The target was the putative phosphohistidine phosphatase SixA from Peptoniphilaceae. Its site was a stretch of helices and loops combining charged side chains with aromatic and aliphatic ones.

Target sequence: MILYLMRHGDAESFADRDEERALTQEGIFQAEDTADAFLRREWPLPQKIIVSEYKRAVETAEVVAKKLGVHDVKIVSYKDATRWRNMKAYITDEPILFIAHQPSLGYTIEEITGQIVAVKKASLHRIEYDPILDKGVYVDKIERVRA

Starting design, an 81-residue minibinder: NDEGLSDDEFFLRVFRHSMQLLVRQAPNKKLARAIKKEFEKLAAEERAKSKRTGRRFNFAPIEDAEDAFQKIIEAEKAALQ

A model of the two together, with the target as the first chain:
């Protein structure tokens, strides 16, 4: 099955509570650019988006869901979005997108695939996951070209 | 694996793993030492802050440090060419 993992875009440095830090304008552009690149690659659309409850992740999901036309967006706890043993509860046979955080995202990719990959802001990673073997193959990524 | 880990234990495991990956990529010992020192400082500060306030661990300072050191590593590697 197809597993997509995405890091949220650039976020404001300050908020009353950390979980309430919003995307910057740059973070919004990053999320839009990733979604546009996803569409250009003609990859299978995720049937569902699972997103961390932190505002910066939710706002990234709002941008991506709108651009991709994904209507099923589920906001979950930080743990359910970032710890692989919790994330597995949401896996079906259909393509799925998780939107979450570093450094846990890179840790999860390595746990699933054995691959060590750079996880830039708003980068999206495609994995072919086998739920019977609990193993995956790292297929490709979408990330911003260096400015 | 992170099975049964508290939030603190999960944070520290992921933090240490991220730090070790950056240290391995550092093109010189001075940068490797700076990465280790900064990550250890941030972990200690966040642990103290969480104990004092009762709030969840904030990963943002570690995330920001990871991003900054990746750029420094890339720049120093490019300068060696």
């Amino acid at each position: 099955m197809i597993l997509y993992l995405m890091r949220h875009g650039d976020a404001e440095s300050f908020a009353d509570r950390d979980e309430e830090r919003a995307l910057t304008q740059e973070g919004i552009f990053q999320a839009e650019d990733t979604a546009d690149a996803f569409l250009r690659r003609e990859w299978p659309l995720p049937q569902k988006i699972i997103v961390s409850e932190y505002k910066r992740a939710v706002e990234t999901a709002e941008v991506v869901a709108k651009k991709l036309g994904v209507h099923d967006v589920k906001i979950v706890s930080y743990k359910d979005a970032t710890r692989w043993r919790n994330m597995k509860a949401y896996i079906t046979d259909e393509p799925i997108l998780f939107i979450a955080h570093q450094p846990s995202l890179g840790y999860t990719i390595e746990e699933i695939t054995g691959q060590i990959v750079a996880v830039k802001k708003a980068s999206l990673h495609r994995i072919e996951y086998d739920p019977i073997l609990d193993k995956g193959v790292y297929v490709d990524k979408i990330e911003r070209v260096r400015a | 694996n992170d099975e049964g880990l508290s939030d603190d234990e999960f944070f520290l495991r992921v933090f240490r793993h991220s730090m070790q990956l950056l240290v391995r990529q550092a093109p010189n010992k001075k940068l490797a030492r700076a990465i280790k020192k900064e990550f250890e400082k941030l972990a200690a500060e966040e642990r103290a802050k969480s104990k004092r306030t009762g709030r969840r661990f904030n990963f943002a300072p570690i995330e920001d440090a990871e991003d900054a050191f990746q750029k420094i590593i890339e720049a120093e590697k490019a300068a060696l060419q």

All structures and binding effects described here were predicted by computation, and none were measured.

The starting binder laid its first helix along target P103, S104, Y107, E110 and I116. Its third helix faced target R7, H8 and Q102, and its N-terminal loop reached target R83. Each candidate added a mutation to the incumbent, the best design up to that point.

Relative to the starting design, R24I was predicted to weaken the association with the target greatly. Neither arginine nor isoleucine at this first-helix position held a steady contact with the target, so the contacts did not explain the loss.

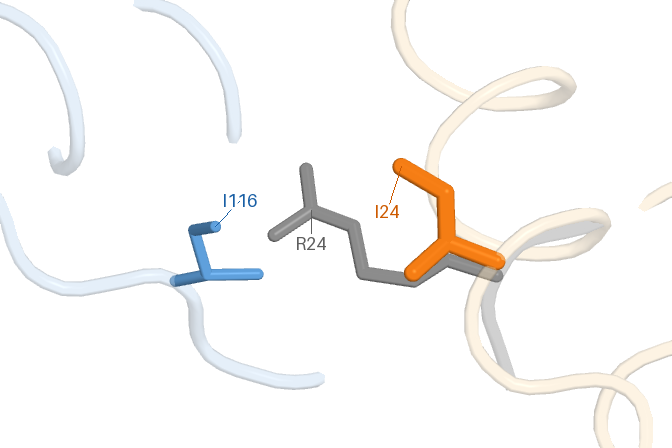
R24I near target I116, with the old side chain in gray, the new one in orange and target residues in blue. In every panel, a dashed line is a polar contact in that particular model; the text counts only contacts that most of the models share.

Next to the incumbent, the E63N variant was predicted to bind about equally well. In the third helix, E63 had formed a salt bridge with target R7, hydrogen-bonded to H8 and rested against Q102. Asparagine kept the Q102 contact and hydrogen-bonded to R7, suggesting that a neutral polar group could serve. The pose also shifted, bringing binder H17 against target G106 and E110, which may have compensated. The mutation was not kept.

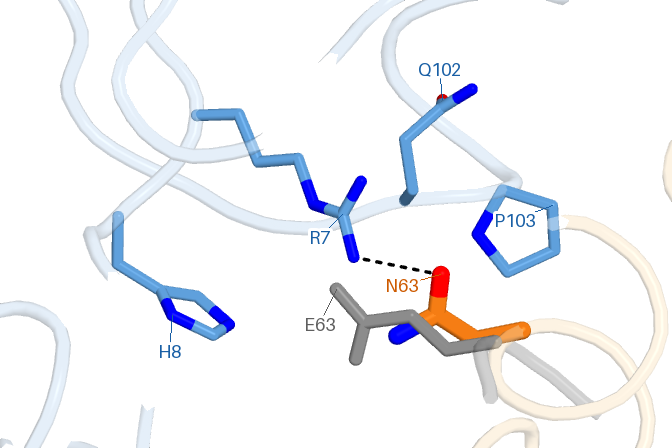
E63N with target R7, H8, Q102 and P103.

Under L21N, the modelled interaction with the target was favoured. The first-helix leucine had leaned on target I116, whereas asparagine only grazed I116 and E110. Elsewhere, the backbone of binder N1 gained a hydrogen bond to target E111, and binder V14 left target S104. A polar residue may have suited the charged neighbourhood of E110 better. This candidate became the incumbent.

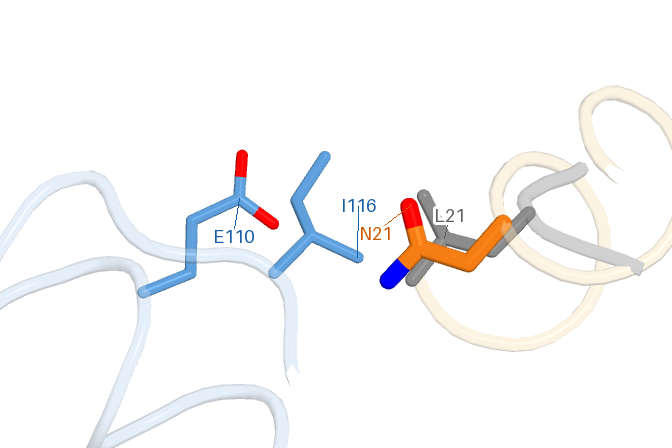
L21N beside target E110 and I116.

A60S gave a better predicted binder. Alanine, in the third helix, had scarcely reached target D18, while serine hydrogen-bonded to target D18 and R56. A hydroxyl can both donate and accept, which probably suited this acidic and basic pair. Binder H17 also settled on target G106, and binder I62 on target P103. The incumbent now carried L21N+A60S.

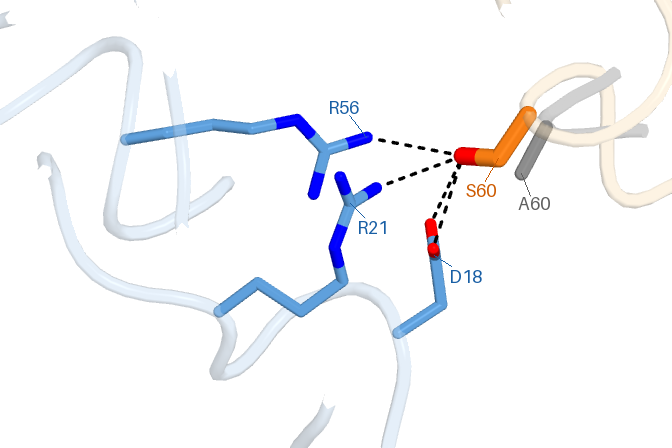
A60S among target D18, R21 and R56.

V14A sharply weakened the computed association relative to that incumbent. Valine in the first helix had packed against target P103 and Y107, but alanine reached only Y107. The smaller side chain likely left this nonpolar patch underfilled.

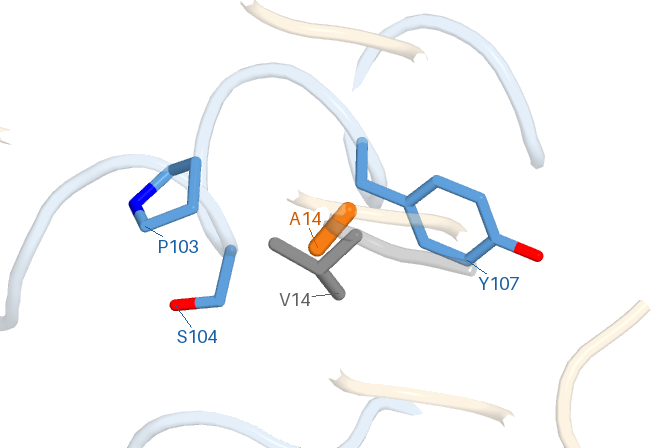
V14A facing target P103, S104 and Y107.

The E66L variant was expected to bind far worse than the incumbent. The third-helix glutamate had hydrogen-bonded to target Q102, and leucine found no stable partner. The pose moved: binder F11 and F15 came against the target, while binder D2, L5 and F10 lost contacts. The bond to Q102 may have helped hold the binder in register.

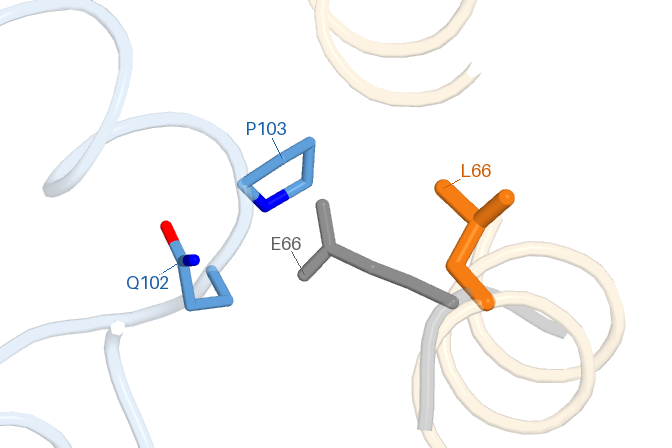
E66L near target Q102 and P103.

With N1R, the predicted interaction was essentially unaffected. The N-terminal asparagine had bonded to target E111 through its backbone, and arginine merely brushed that residue, forming no salt bridge. Binder D2 also lost its hydrogen bond to the backbone of target W84, apparently at little cost.

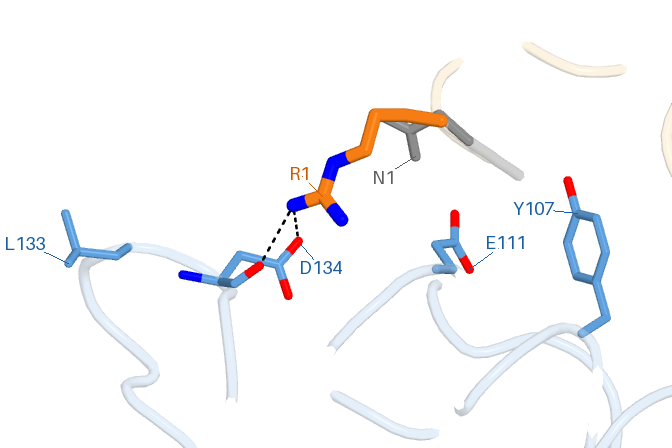
N1R with target Y107, E111, L133 and D134.

N1K brought no real change in predicted binding. The backbone bond to target E111 went, and the lysine lay near the similarly charged target K135. Together with N1R, this suggested that the terminal residue contributed little. Neither was kept.

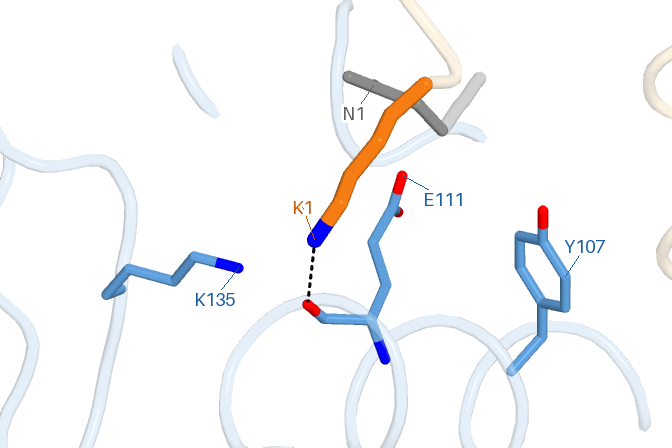
N1K with target Y107, E111 and K135.

Relative to the incumbent, F59D weakened the modelled association. Phenylalanine in the third helix had packed on target Y78 and P103. Aspartate still touched P103 and hydrogen-bonded to Y78, and binder E74 gained a salt bridge to target K120. These gains apparently could not replace a broad nonpolar ring.

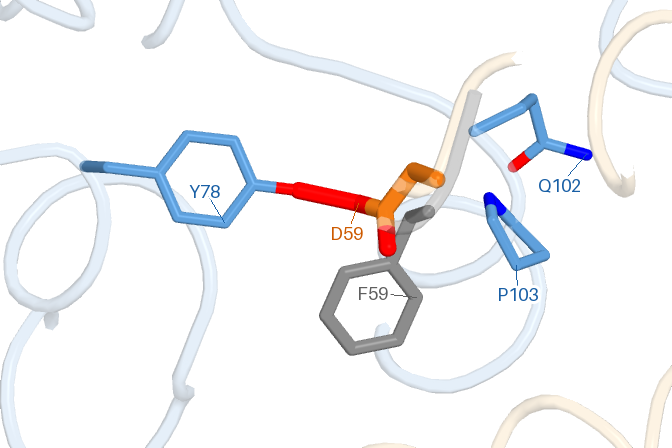
F59D against target Y78, Q102 and P103.

The D67W variant was predicted to bind much worse. Aspartate in the third helix had formed a salt bridge with target R7, whereas tryptophan lay against target K121 instead. Binder E63 also stopped packing on R7. The bulky, uncharged ring probably disrupted the acidic pairing around that arginine.

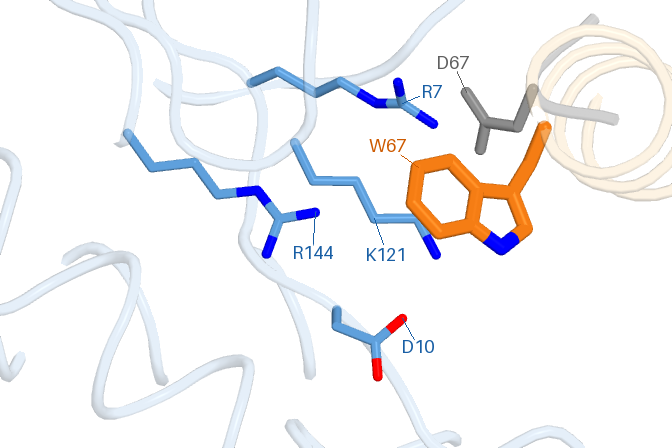
D67W among target R7, D10, K121 and R144.

Under D67E, the computed interaction was strongly disfavoured. Glutamate kept the charge, yet it too gave up the salt bridge with target R7 and rested on K121. Binder I62 and E63 lost their packing on target P103 and R7, respectively. One extra methylene seemed enough to misplace the carboxylate.

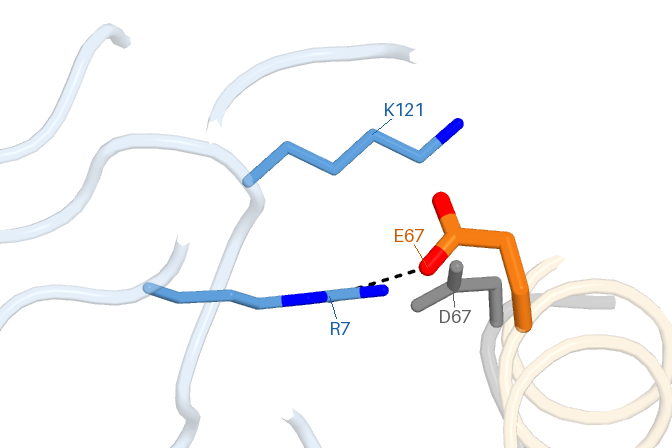
D67E with target R7 and K121.

N21T left predicted binding about the same, and asparagine stayed. Threonine packed on target I116, which asparagine had only skimmed. Since leucine had also packed there, small size or polarity seemed to matter more at this position than contact with I116.

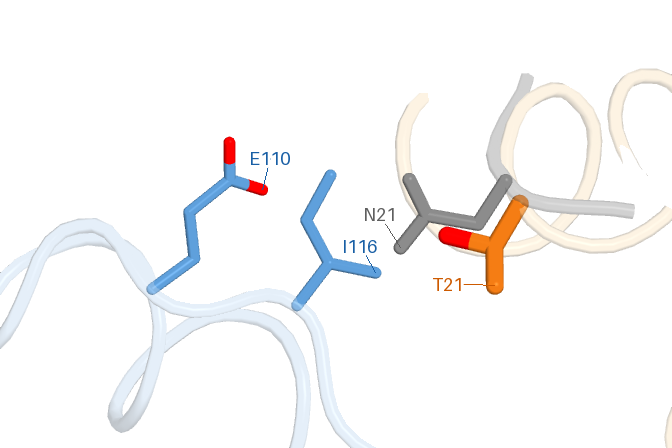
N21T beside target E110 and I116.

F59Y did not appreciably alter the modelled association and was not adopted. Tyrosine covered target Y78 and P103 as phenylalanine had, consistent with the ring being the useful feature. Binder H17 lost its contact with target G106 without evident penalty.

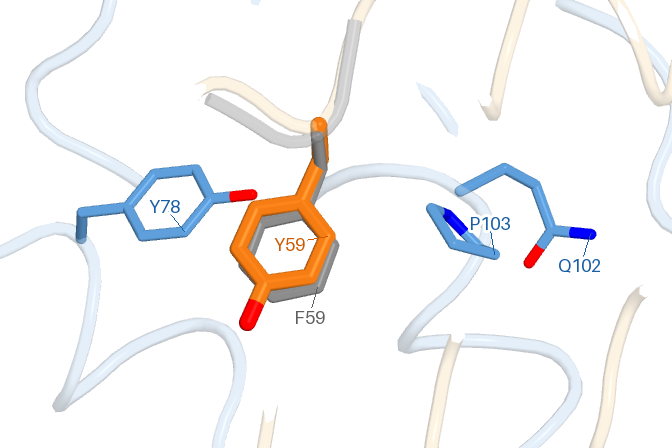
F59Y against target Y78, Q102 and P103.

Next to the incumbent, the D67S variant was expected to bind worse. Serine replaced the salt bridge to target R7 with a hydrogen bond. The drop was smaller than with tryptophan or glutamate, perhaps because a short polar side chain still engaged R7, though without the charge.

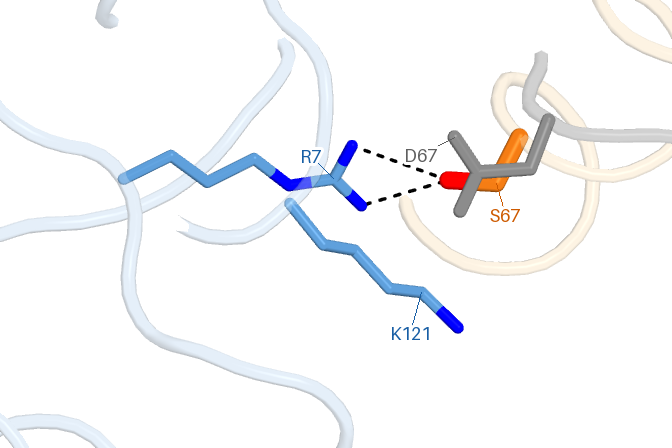
D67S with target R7 and K121.

Under E3Y, the predicted interaction was largely unaffected. In the N-terminal loop, glutamate had paired with target K88 but also sat near the negative charge of target D134. Tyrosine made only glancing contact with target R85. Removing an attraction and a repulsion together may have balanced out, and the incumbent stood.

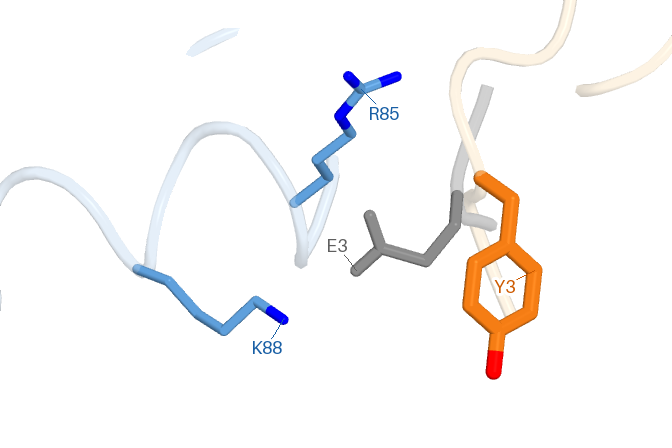
E3Y near target R85 and K88.

F59V gave a worse predicted binder. Where phenylalanine had packed on target Y78 and P103, valine only grazed them and Q102, and binder I62 also came off P103. Being hydrophobic was apparently insufficient without the reach of an aromatic ring.

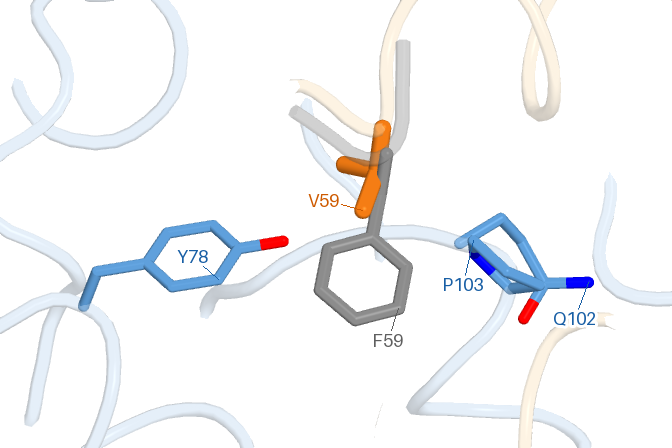
F59V facing target Y78, Q102 and P103.

Relative to the incumbent, S18Y greatly weakened the computed association. The first-helix serine had lightly touched target P103. Tyrosine packed on target P103, G106 and Y107 and hydrogen-bonded to the backbones of G106 and Y107. However, binder H17 lost G106 and binder I62 lost P103, so the ring may have crowded an already close fit.

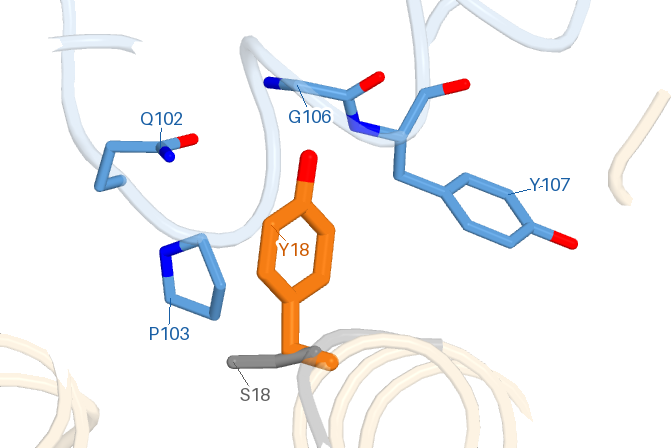
S18Y among target Q102, P103, G106 and Y107.

The E63I variant was predicted to bind far worse than the incumbent. Glutamate had packed on target R7 and Q102 and formed a salt bridge with R7, while isoleucine hardly reached either. Given that asparagine had been tolerated in the starting design, the likely problem was losing a polar partner for R7 altogether.

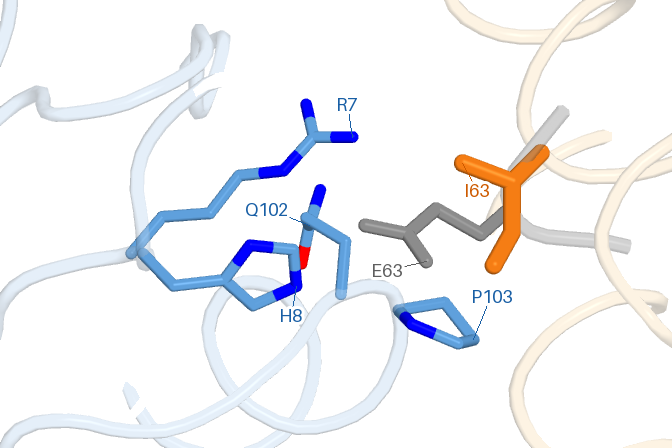
E63I with target R7, H8, Q102 and P103.

Under D67R, the modelled interaction was heavily disfavoured. No reliable pose emerged, so the new contacts were unknown. Replacing the acidic partner of target R7 with a long positive side chain plausibly turned attraction into repulsion.

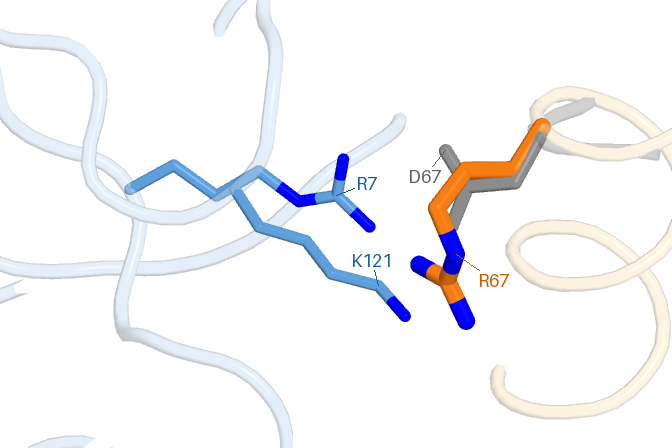
D67R laid onto the incumbent's pose, with target R7 and K121.

The best design overall was L21N+A60S, which had a confidently modelled interface and was predicted to bind far better than the starting design.

Final sequence: NDEGLSDDEFFLRVFRHSMQNLVRQAPNKKLARAIKKEFEKLAAEERAKSKRTGRRFNFSPIEDAEDAFQKIIEAEKAALQ

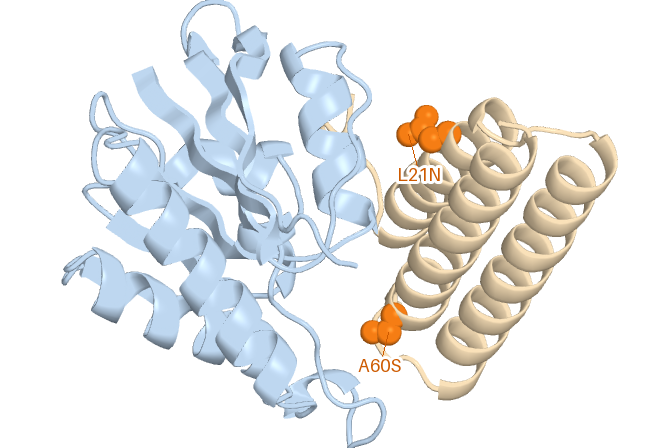
The whole final complex, with the target in pale blue, the binder in pale orange and the side chains that differ from the start as orange spheres.

Against this target, the predictions favoured a snug nonpolar contact flanked by well-placed polar groups. Around target Y78, P103 and Y107, they favoured an aromatic ring at binder position 59, valine over alanine at 14 and a small residue at 18. Target R7 was best met by aspartate at binder position 67, where both length and charge appeared to matter, and by glutamate or asparagine at 63. Glutamate at 66 served target Q102, serine at 60 linked target D18 and R56, and asparagine or threonine suited 21. Binder positions 1 and 3 tolerated the changes tried.

The predictions argued against hydrophobic replacements at binder positions 63 and 66, a bulky ring at 18, smaller side chains at 14 and 59, and every substitute tried for D67, even glutamate. They also favoured keeping binder R24, although it made no lasting contact with the target.